The starting design is an 84-residue minibinder that sits against a bleomycin resistance protein from Maricaulaceae. Every structure and every effect on binding described here is computed, not measured.

Target sequence: MTTGTRLTRAIPVLPSLKVADSLTFFKQLGFAAWAWEDPPSYGGVTRDGAELHFFTTDRKEVCEWTSCRVDVDDITGIHEQALAAGCIHPNGGLEDKPWGYREFAILDPFGVLVTFGQNLED

Starting design: SESLAALLRRLYQRQRDELIDEMSVEEIVEFIREFVEGSPDFIADDVYFDEETGDVVTELRNLSGRRGSMWVNVENFRAALRAR

The predicted pose of the binder on its target:
Amino acid sequence: MTTGTRLTRAIPVLPSLKVADSLTFFKQLGFAAWAWEDPPSYGGVTRDGAELHFFTTDRKEVCEWTSCRVDVDDITGIHEQALAAGCIHPNGGLEDKPWGYREFAILDPFGVLVTFGQNLED
Amino acid sequence: SESLAALLRRLYQRQRDELIDEMSVEEIVEFIREFVEGSPDFIADDVYFDEETGDVVTELRNLSGRRGSMWVNVENFRAALRAR
């Protein structure tokens, strides 16, 4: 007898030309990392409740067409880390958007876009 | 059996639940080693501090012998303690 199903969260699985480099990049942003094998073809990063995975591809265009969003409760800290890492997208600086979010975007080493957003209406 | 992602999440939960104050690098290495060695699904091959990166590196295997790694930055780990 099964009472019900609760979906808890989604985990983006992002493309990478070299998983080890993706892990190193997100560690600069305060994520902890894990990987299988060396060199890894699959791995992931976690910070608080956020989790991202990485798989290997040889197609840079797949990276460049991929994006995801990460919600954050207080964007100040992750923004300071992104500034220090120099990874903020030139057109994605910190800004209050008309849809009620304060957000900025980063590019990872392979052109994957990640947007961090704080819901200002909470 | 537990995944590496789940093991890493549990490590951070354990840190928060135990309300541990300031930890030295050596204490963090031992905390992580004991935590991983307490897991029935993993064998810790080595747990050490990498001075070049500032990470505690855990090299481990699951019960099938598949090798994996975890990286936990010391300053990030300490920051999580101070935020509670």
């Amino acid at each position: 007898m099964t009472t019900g199903t609760r979906l808890t969260r989604a985990i983006p699985v992002l493309p990478s030309l070299k998983v080890a480099d993706s892990l190193t990049f997100f560690k600069q942003l305060g994520f902890a990392a894990w990987a299988w094998e060396d060199p890894p073809s699959y791995g992931g990063v976690t910070r608080d409740g956020a989790e991202l995975h990485f798989f290997t591809t040889d197609r840079k265009e797949v990276c460049e067409w991929t994006s995801c969003r990460v919600d954050v409760d207080d964007i100040t800290g992750i923004h300071e880390q992104a500034l220090a890492a120099g990874c903020i997208h030139p057109n994605g600086g910190l800004e209050d958007k008309p849809w009620g979010y304060r957000e900025f975007a980063i590019l990872d080493p392979f052109g994957v876009l990640v947007t961090f957003g704080q819901n200002l209406e909470d | 059996s537990e995944s590496l992602a789940a093991l890493l999440r549990r490590l951070y939960q354990r840190q928060r639940d135990e309300l541990i104050d300031e930890m030295s690098v050596e204490e963090i290495v031992e905390f992580i080693r004991e935590f991983v060695e307490g897991s029935p699904d993993f064998i810790a091959d080595d747990v050490y501090f990498d001075e070049e990166t500032g990470d505690v590196v855990t090299e481990l295997r699951n019960l099938s012998g598949r090798r994996g790694s975890m990286w936990v930055n010391v300053e990030n780990f300490r920051a999580a303690l101070r935020a509670r």

The binder's first helix lays L4, A5, L8 and Y12 over the target's strands, around target A32, W34 and W36, while binder R9 forms a salt bridge with target E51. On the binder's third strand, R67, S69 and W71 make backbone hydrogen bonds to target E37, A35 and A33, respectively. Each mutant is compared with the incumbent, the best design so far.

## Mutant 1

What happens with N62->L in the binder's second strand and M70->Y in its third?

Prediction: Computed binding goes down, and the starting design stays. L62 rests against target W36, as the asparagine does. Y70 leans on target W34, where methionine only grazes target A33 and W34. These contacts do not explain the loss, and neither mutation can be singled out.

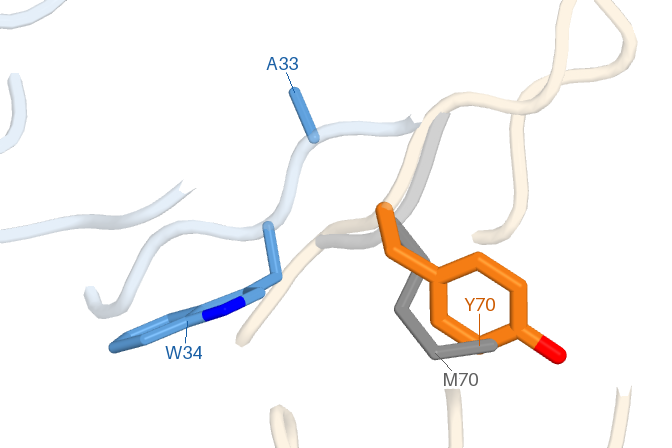
Binder M70->Y beside target A33 and W34, with the old side chain gray, the new one orange and target residues blue. Dashes in these pictures mark polar contacts in a single prediction; the description keeps to bonds found in a majority of the models.

## Mutant 2

How does W71->R, in the third strand, affect the design?

Prediction: Predicted affinity falls sharply, and the mutation is dropped. Tryptophan covers target K27, A33, W34 and A35. Arginine keeps the backbone hydrogen bond to A33 but lies against K27 alone. Trading a broad ring for a positive charge beside a lysine probably costs packing and adds repulsion.

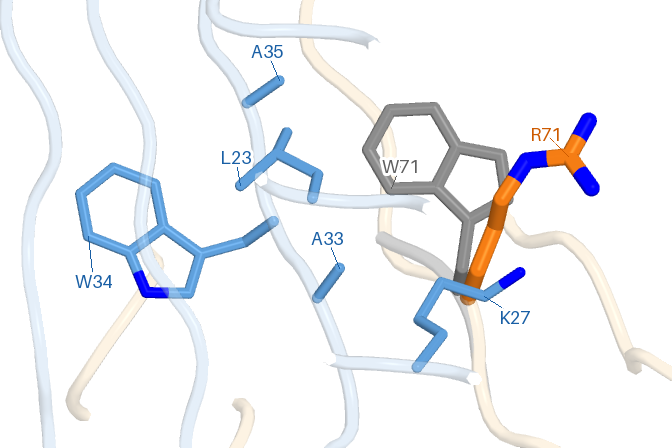
Binder W71->R with target L23, K27, A33, W34 and A35.

## Mutant 3

What follows from pairing D55->E in the second strand with R66->A in the third?

Prediction: Computed binding holds about level, so the incumbent stays. E55 keeps the salt bridge to target K27 and also lies against that lysine. A66 still touches target W36 but gives up the salt bridge to target E37. A gain may offset a loss, or both may matter little.

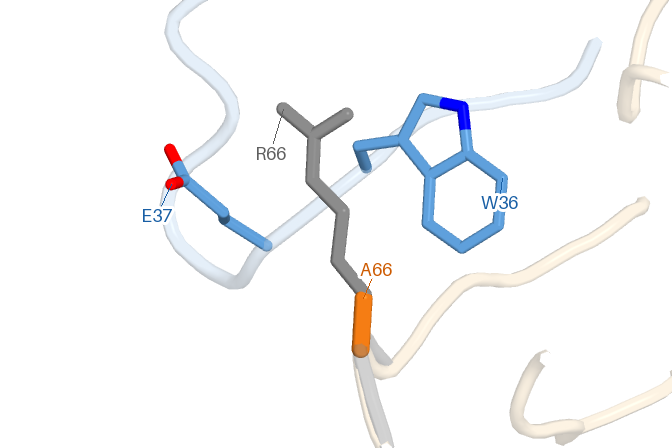
Binder R66->A near target W36 and E37.

## Mutant 4

What does L19->G do in a loop of the binder?

Prediction: Predicted affinity rises, and this mutant becomes the incumbent. Neither leucine nor glycine makes lasting contact with the target, so the contacts offer no explanation. Glycine allows backbone angles that other residues disfavor, which might help the loop settle.

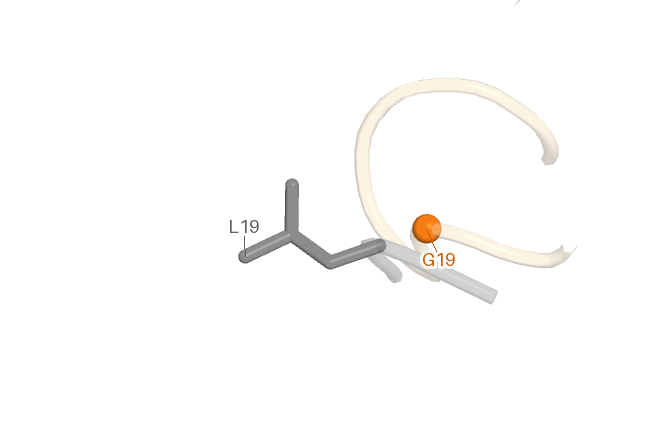
Binder L19->G, with no target residue near enough to be drawn.

## Mutant 5

How do the strand mutations D55->Y and R66->N fare together?

Prediction: Predicted affinity is about the same, and neither is kept. The salt bridges to target K27 and E37 both go. Y55 instead lies against target K27 and F31 and hydrogen-bonds to their backbone, while N66 stays on target W36. Binder F42 and L60 also reach W36, and binder N76 bonds to the backbone of target G30. The new contacts may compensate for the lost charge pairs.

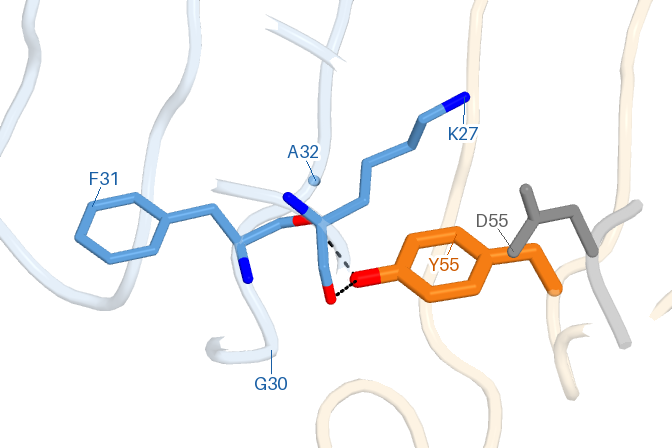
Binder D55->Y with target K27, G30, F31 and A32.

## Mutant 6

What comes of L8->F in the first helix with S69->Y in the third strand?

Prediction: The mutant is predicted to bind more tightly, and both mutations join G19 in the incumbent. F8 covers the same target residues as leucine: A32, A33, W34 and T46. Y69 keeps the backbone bond to target A35 and adds contact with target E37 and D38. Binder R9, Y12 and R66 also gain packing against target E51, T46 and E37, respectively. The rings plausibly bury more surface, though their shares cannot be separated.

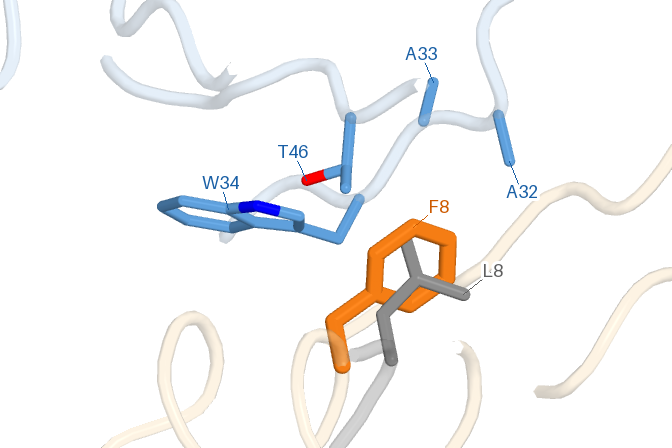
Binder L8->F against target A32, A33, W34 and T46.

## Mutant 7

What if R66->E in the third strand accompanies N76->S in the third helix?

Prediction: Computed binding goes down steeply, and the pair is discarded. E66 still touches target W36 but loses arginine's packing and salt bridge with target E37, which may now repel it. S76 exchanges contact with target G30 for a hydrogen bond to the backbone of target K27. Either change could contribute.

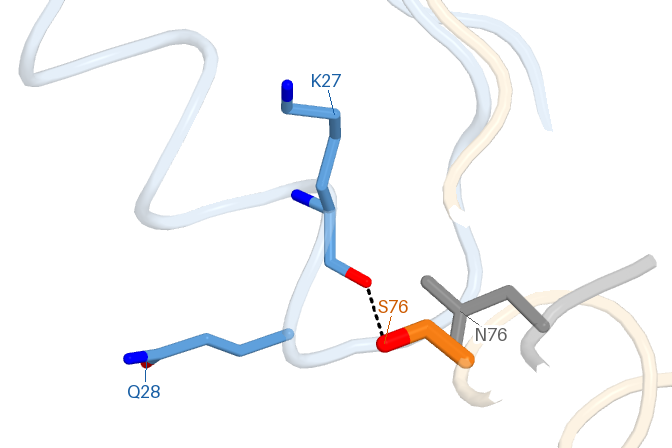
Binder N76->S near target K27 and Q28, with the old binder laid onto the new pose.

## Mutant 8

How does the design respond to Y12->T in the first helix?

Prediction: Computed binding hardly moves, and Y12 stays. In the incumbent, tyrosine touches target T46 and D48 and hydrogen-bonds to D48. The shorter threonine reaches only T46, and binder R9 loses its packing against target E51. Binder R16, however, now touches D48 and bonds to its backbone, perhaps standing in for the tyrosine.

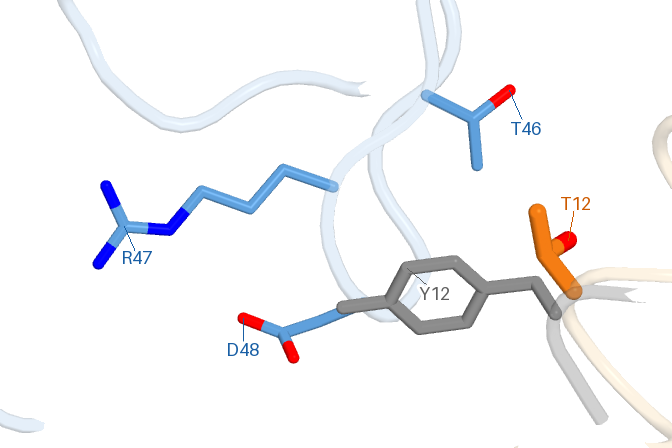
Binder Y12->T beside target T46, R47 and D48.

## Mutant 9

What is the effect of A5->I, also in the first helix?

Prediction: Predicted affinity decreases greatly, so alanine remains. Isoleucine keeps the contact with target W34 and extends to target H53, while binder R66 loses its packing against target E37. The branched side chain may be too bulky here, nudging the binder out of position even as it adds a contact.

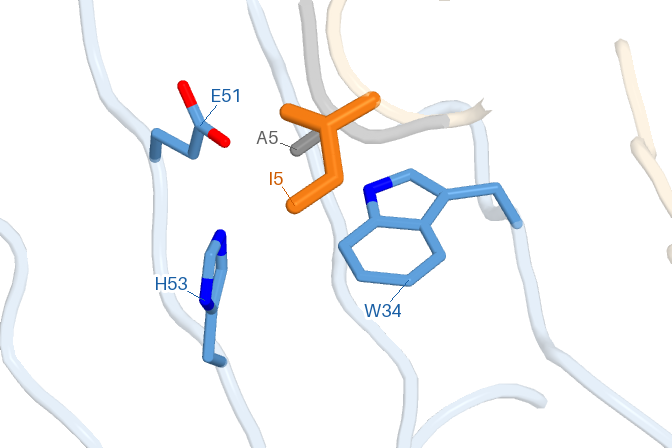
Binder A5->I with target W34, E51 and H53.

## Mutant 10

What does R16->K do farther along that helix?

Prediction: Predicted affinity is essentially unchanged, and the incumbent keeps R16. Neither side chain holds a consistent contact with the target in this comparison. Both are long and positively charged, so the swap probably disturbs little.

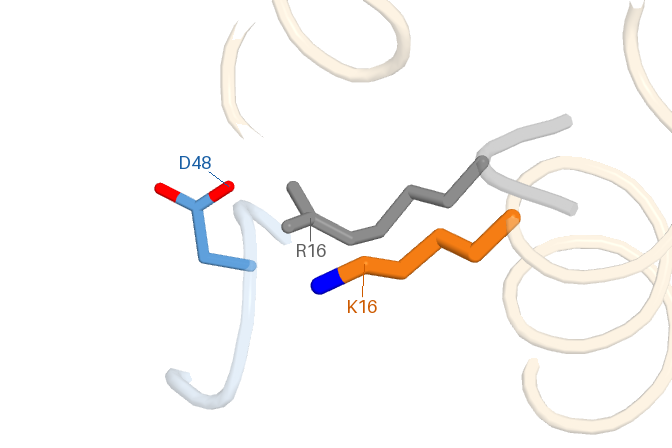
Binder R16->K with target D48.

## Mutant 11

How do L4->Y in the first helix and W71->K in the third strand combine?

Prediction: The mutant is predicted to bind far more weakly and is set aside. In the incumbent, L4 touches target W34 and W36, and W71 spans target K27 and A33 through A35. The mutant cannot be placed reliably, so its contacts are unknown. The loss echoes W71->R, another positive replacement for the ring, but Y4 may share the blame.

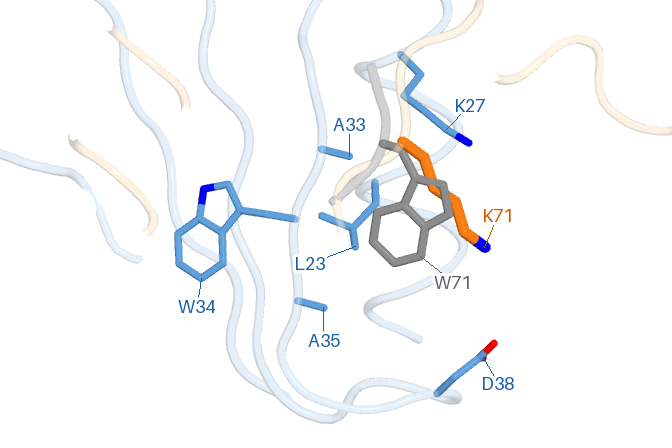
Binder W71->K with target L23, K27, A33, W34, A35 and D38.

## Mutant 12

What does M70->Y do on its own in the third strand?

Prediction: Predicted affinity falls, and M70 is retained. Methionine only brushes target A33 and W34, whereas tyrosine settles on target A32. Binder F8 loses target A32, A33 and T46, although binder N76 gains contacts with target K27 and Q28. Tyrosine may compete with F8 here, but the earlier mutant with Y70 also loses ground without F8, so the mismatch could be more general.

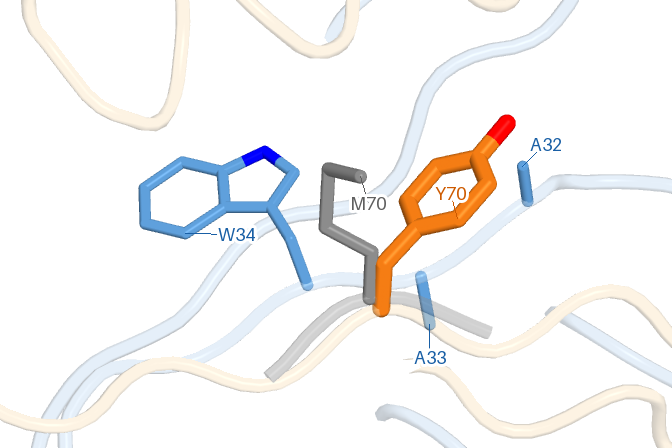
Binder M70->Y beside target A32, A33 and W34.

## Mutant 13

What happens in the strands when D55->Y is paired with R66->L?

Prediction: Computed binding goes down a long way, and the incumbent stands. Y55 replaces the salt bridge to target K27 with packing there and hydrogen bonds to the backbone of target K27 and F31. L66 touches target W36 and E37 but cannot pair with the charge. Binder Y12 loses target T46, and binder N76 loses target G30. Both salt bridges also vanish in the tolerated D55->Y, R66->N mutant, so leucine itself or the newer F8 and Y69 background may make the difference.

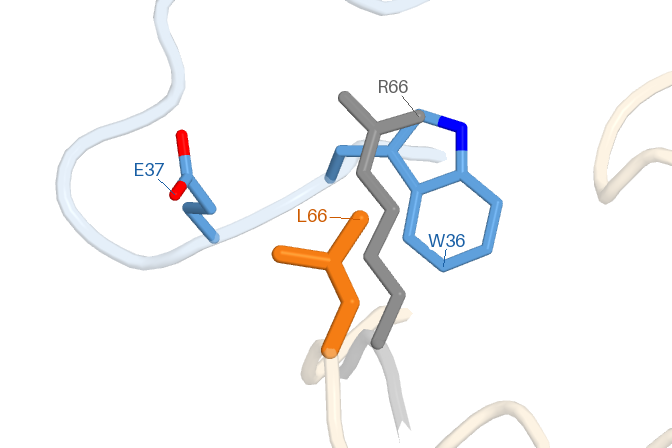
Binder R66->L near target W36 and E37.

## Mutant 14

How does L4->F fare near the start of the first helix?

Prediction: Predicted affinity decreases sharply, leaving L4 in place. Phenylalanine meets target W34 and W36 just as leucine does. Elsewhere, binder Y12 loses target T46 and binder N76 gains a bond to the backbone of target K27. Those distant changes suggest that the larger, rigid ring shifts how the binder sits.

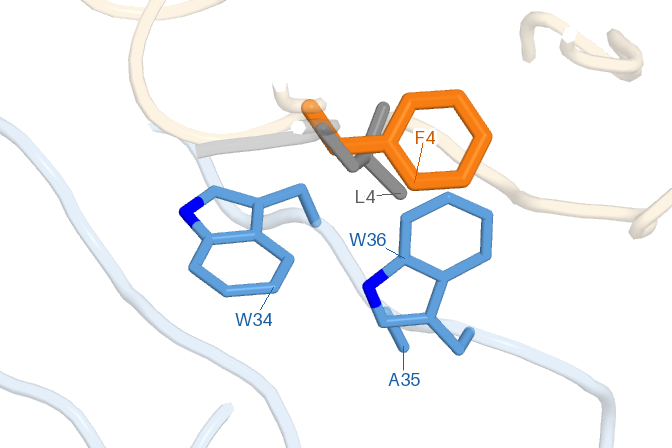
Binder L4->F against target W34, A35 and W36.

## Mutant 15

What results from L4->G together with the reversal F8->L, both in the first helix?

Prediction: This mutant is predicted to bind much more weakly, and neither mutation is adopted. G4 loses target W36 and scarcely reaches target W34. L8 keeps target A32 through W34 but loses target T46, as does binder Y12. Packing against target E51 passes from binder R9 to A5. Glycine removes a hydrophobic side chain and may loosen the helix, though the smaller residue at position 8 could also matter.

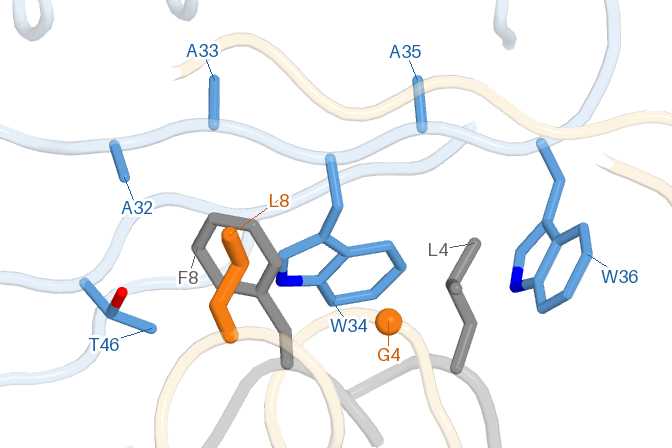
Binder F8->L and L4->G with target A32 through W36 and T46.

## Mutant 16

What does I32->T do in the binder's second helix?

Prediction: Computed binding goes up, and T32 is carried into the incumbent. Neither isoleucine nor the smaller, more polar threonine stays in touch with the target. Contacts at this position do not account for the gain, which may come indirectly through the binder's fold.

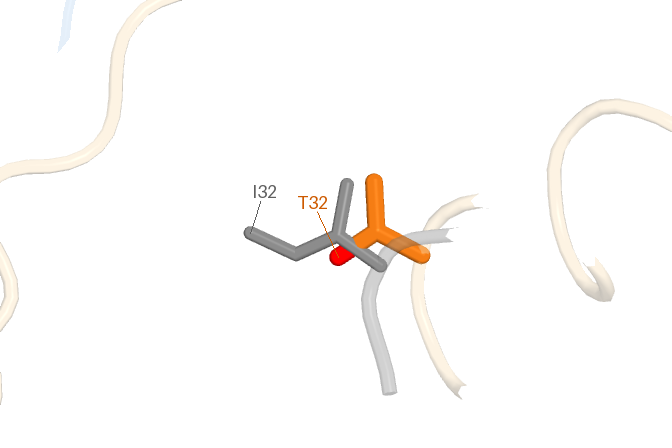
Binder I32->T, with no target residue close enough to show.

## Mutant 17

How does Y12->Q in the first helix compare with the incumbent?

Prediction: Predicted affinity stays roughly level, and tyrosine is kept. Y12 lies across target A32, T46, R47 and D48 and bonds to the backbone of D48. Glutamine offers a hydrogen bond to T46 instead, and binder R16 loses the salt bridge it makes with D48 in this incumbent. As with threonine, the ring appears dispensable.

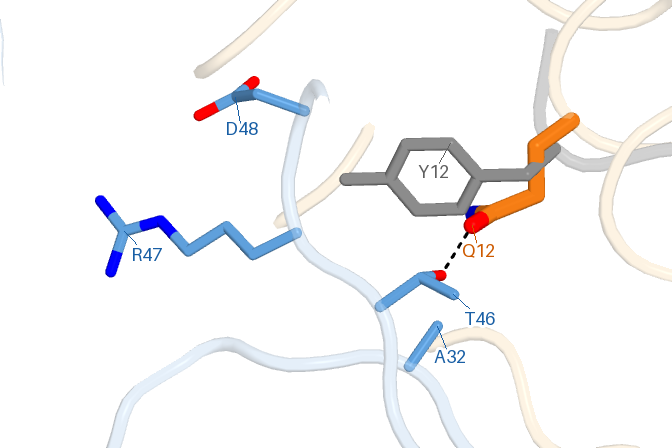
Binder Y12->Q with target A32, T46, R47 and D48.

## Mutant 18

What comes of N62->L in the second strand with Y69->M in the third?

Prediction: Predicted affinity decreases, so both are left behind. L62 preserves the contact with target W36. M69 keeps the backbone bond to target A35 but loses tyrosine's contact with target E37 and D38. That loss is a plausible cause, yet N62->L appears in another weaker mutant and is never tested alone.

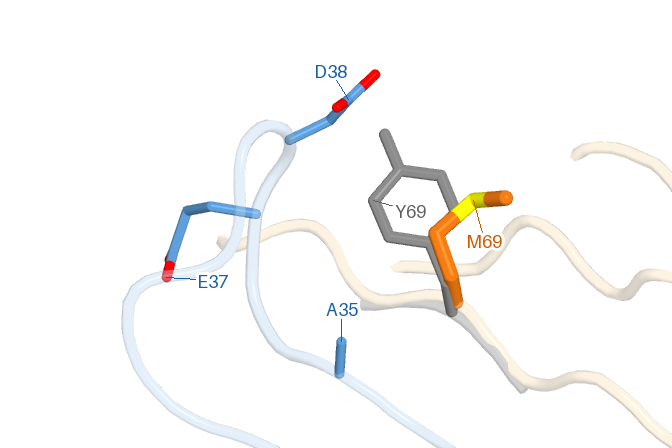
Binder Y69->M beside target A35, E37 and D38.

## The resulting design

The best design overall carries L8->F, L19->G, I32->T and S69->Y. It is predicted to bind far more tightly than the start, and its interface is modelled with confidence.

Final sequence: SESLAALFRRLYQRQRDEGIDEMSVEEIVEFTREFVEGSPDFIADDVYFDEETGDVVTELRNLSGRRGYMWVNVENFRAALRAR

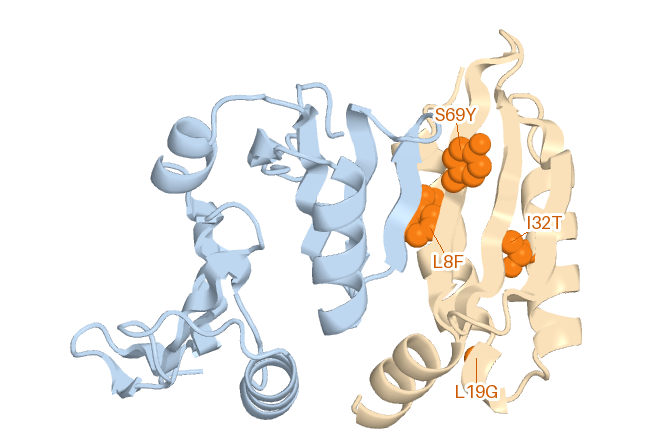
The final complex, with the target pale blue, the binder pale orange and side chains that differ from the start as orange spheres.

What does this target want from a binder?

The predictions favor a strand that pairs with the backbone of target A33, A35 and E37, alongside closely fitted hydrophobic side chains over target A32 through W36. On the binder, that means a broad aromatic W71, a medium aliphatic L4 and a small A5, with aromatic F8 and Y69 favored as a pair. Away from the interface, G19 and T32 each raise predicted affinity.

Binder R9, D55 and R66 complement the charges of target E51, K27 and E37, although some paired replacements at 55 and 66 are tolerated. Binder position 12 accepts smaller polar residues, and 16 accepts lysine. The predictions disfavor a positive residue at binder position 71, extra bulk at 4 or 5, and tyrosine at 70. Glycine at 4, leucine at 62, and glutamate or leucine at 66 also warrant caution, though that evidence comes only from paired mutations.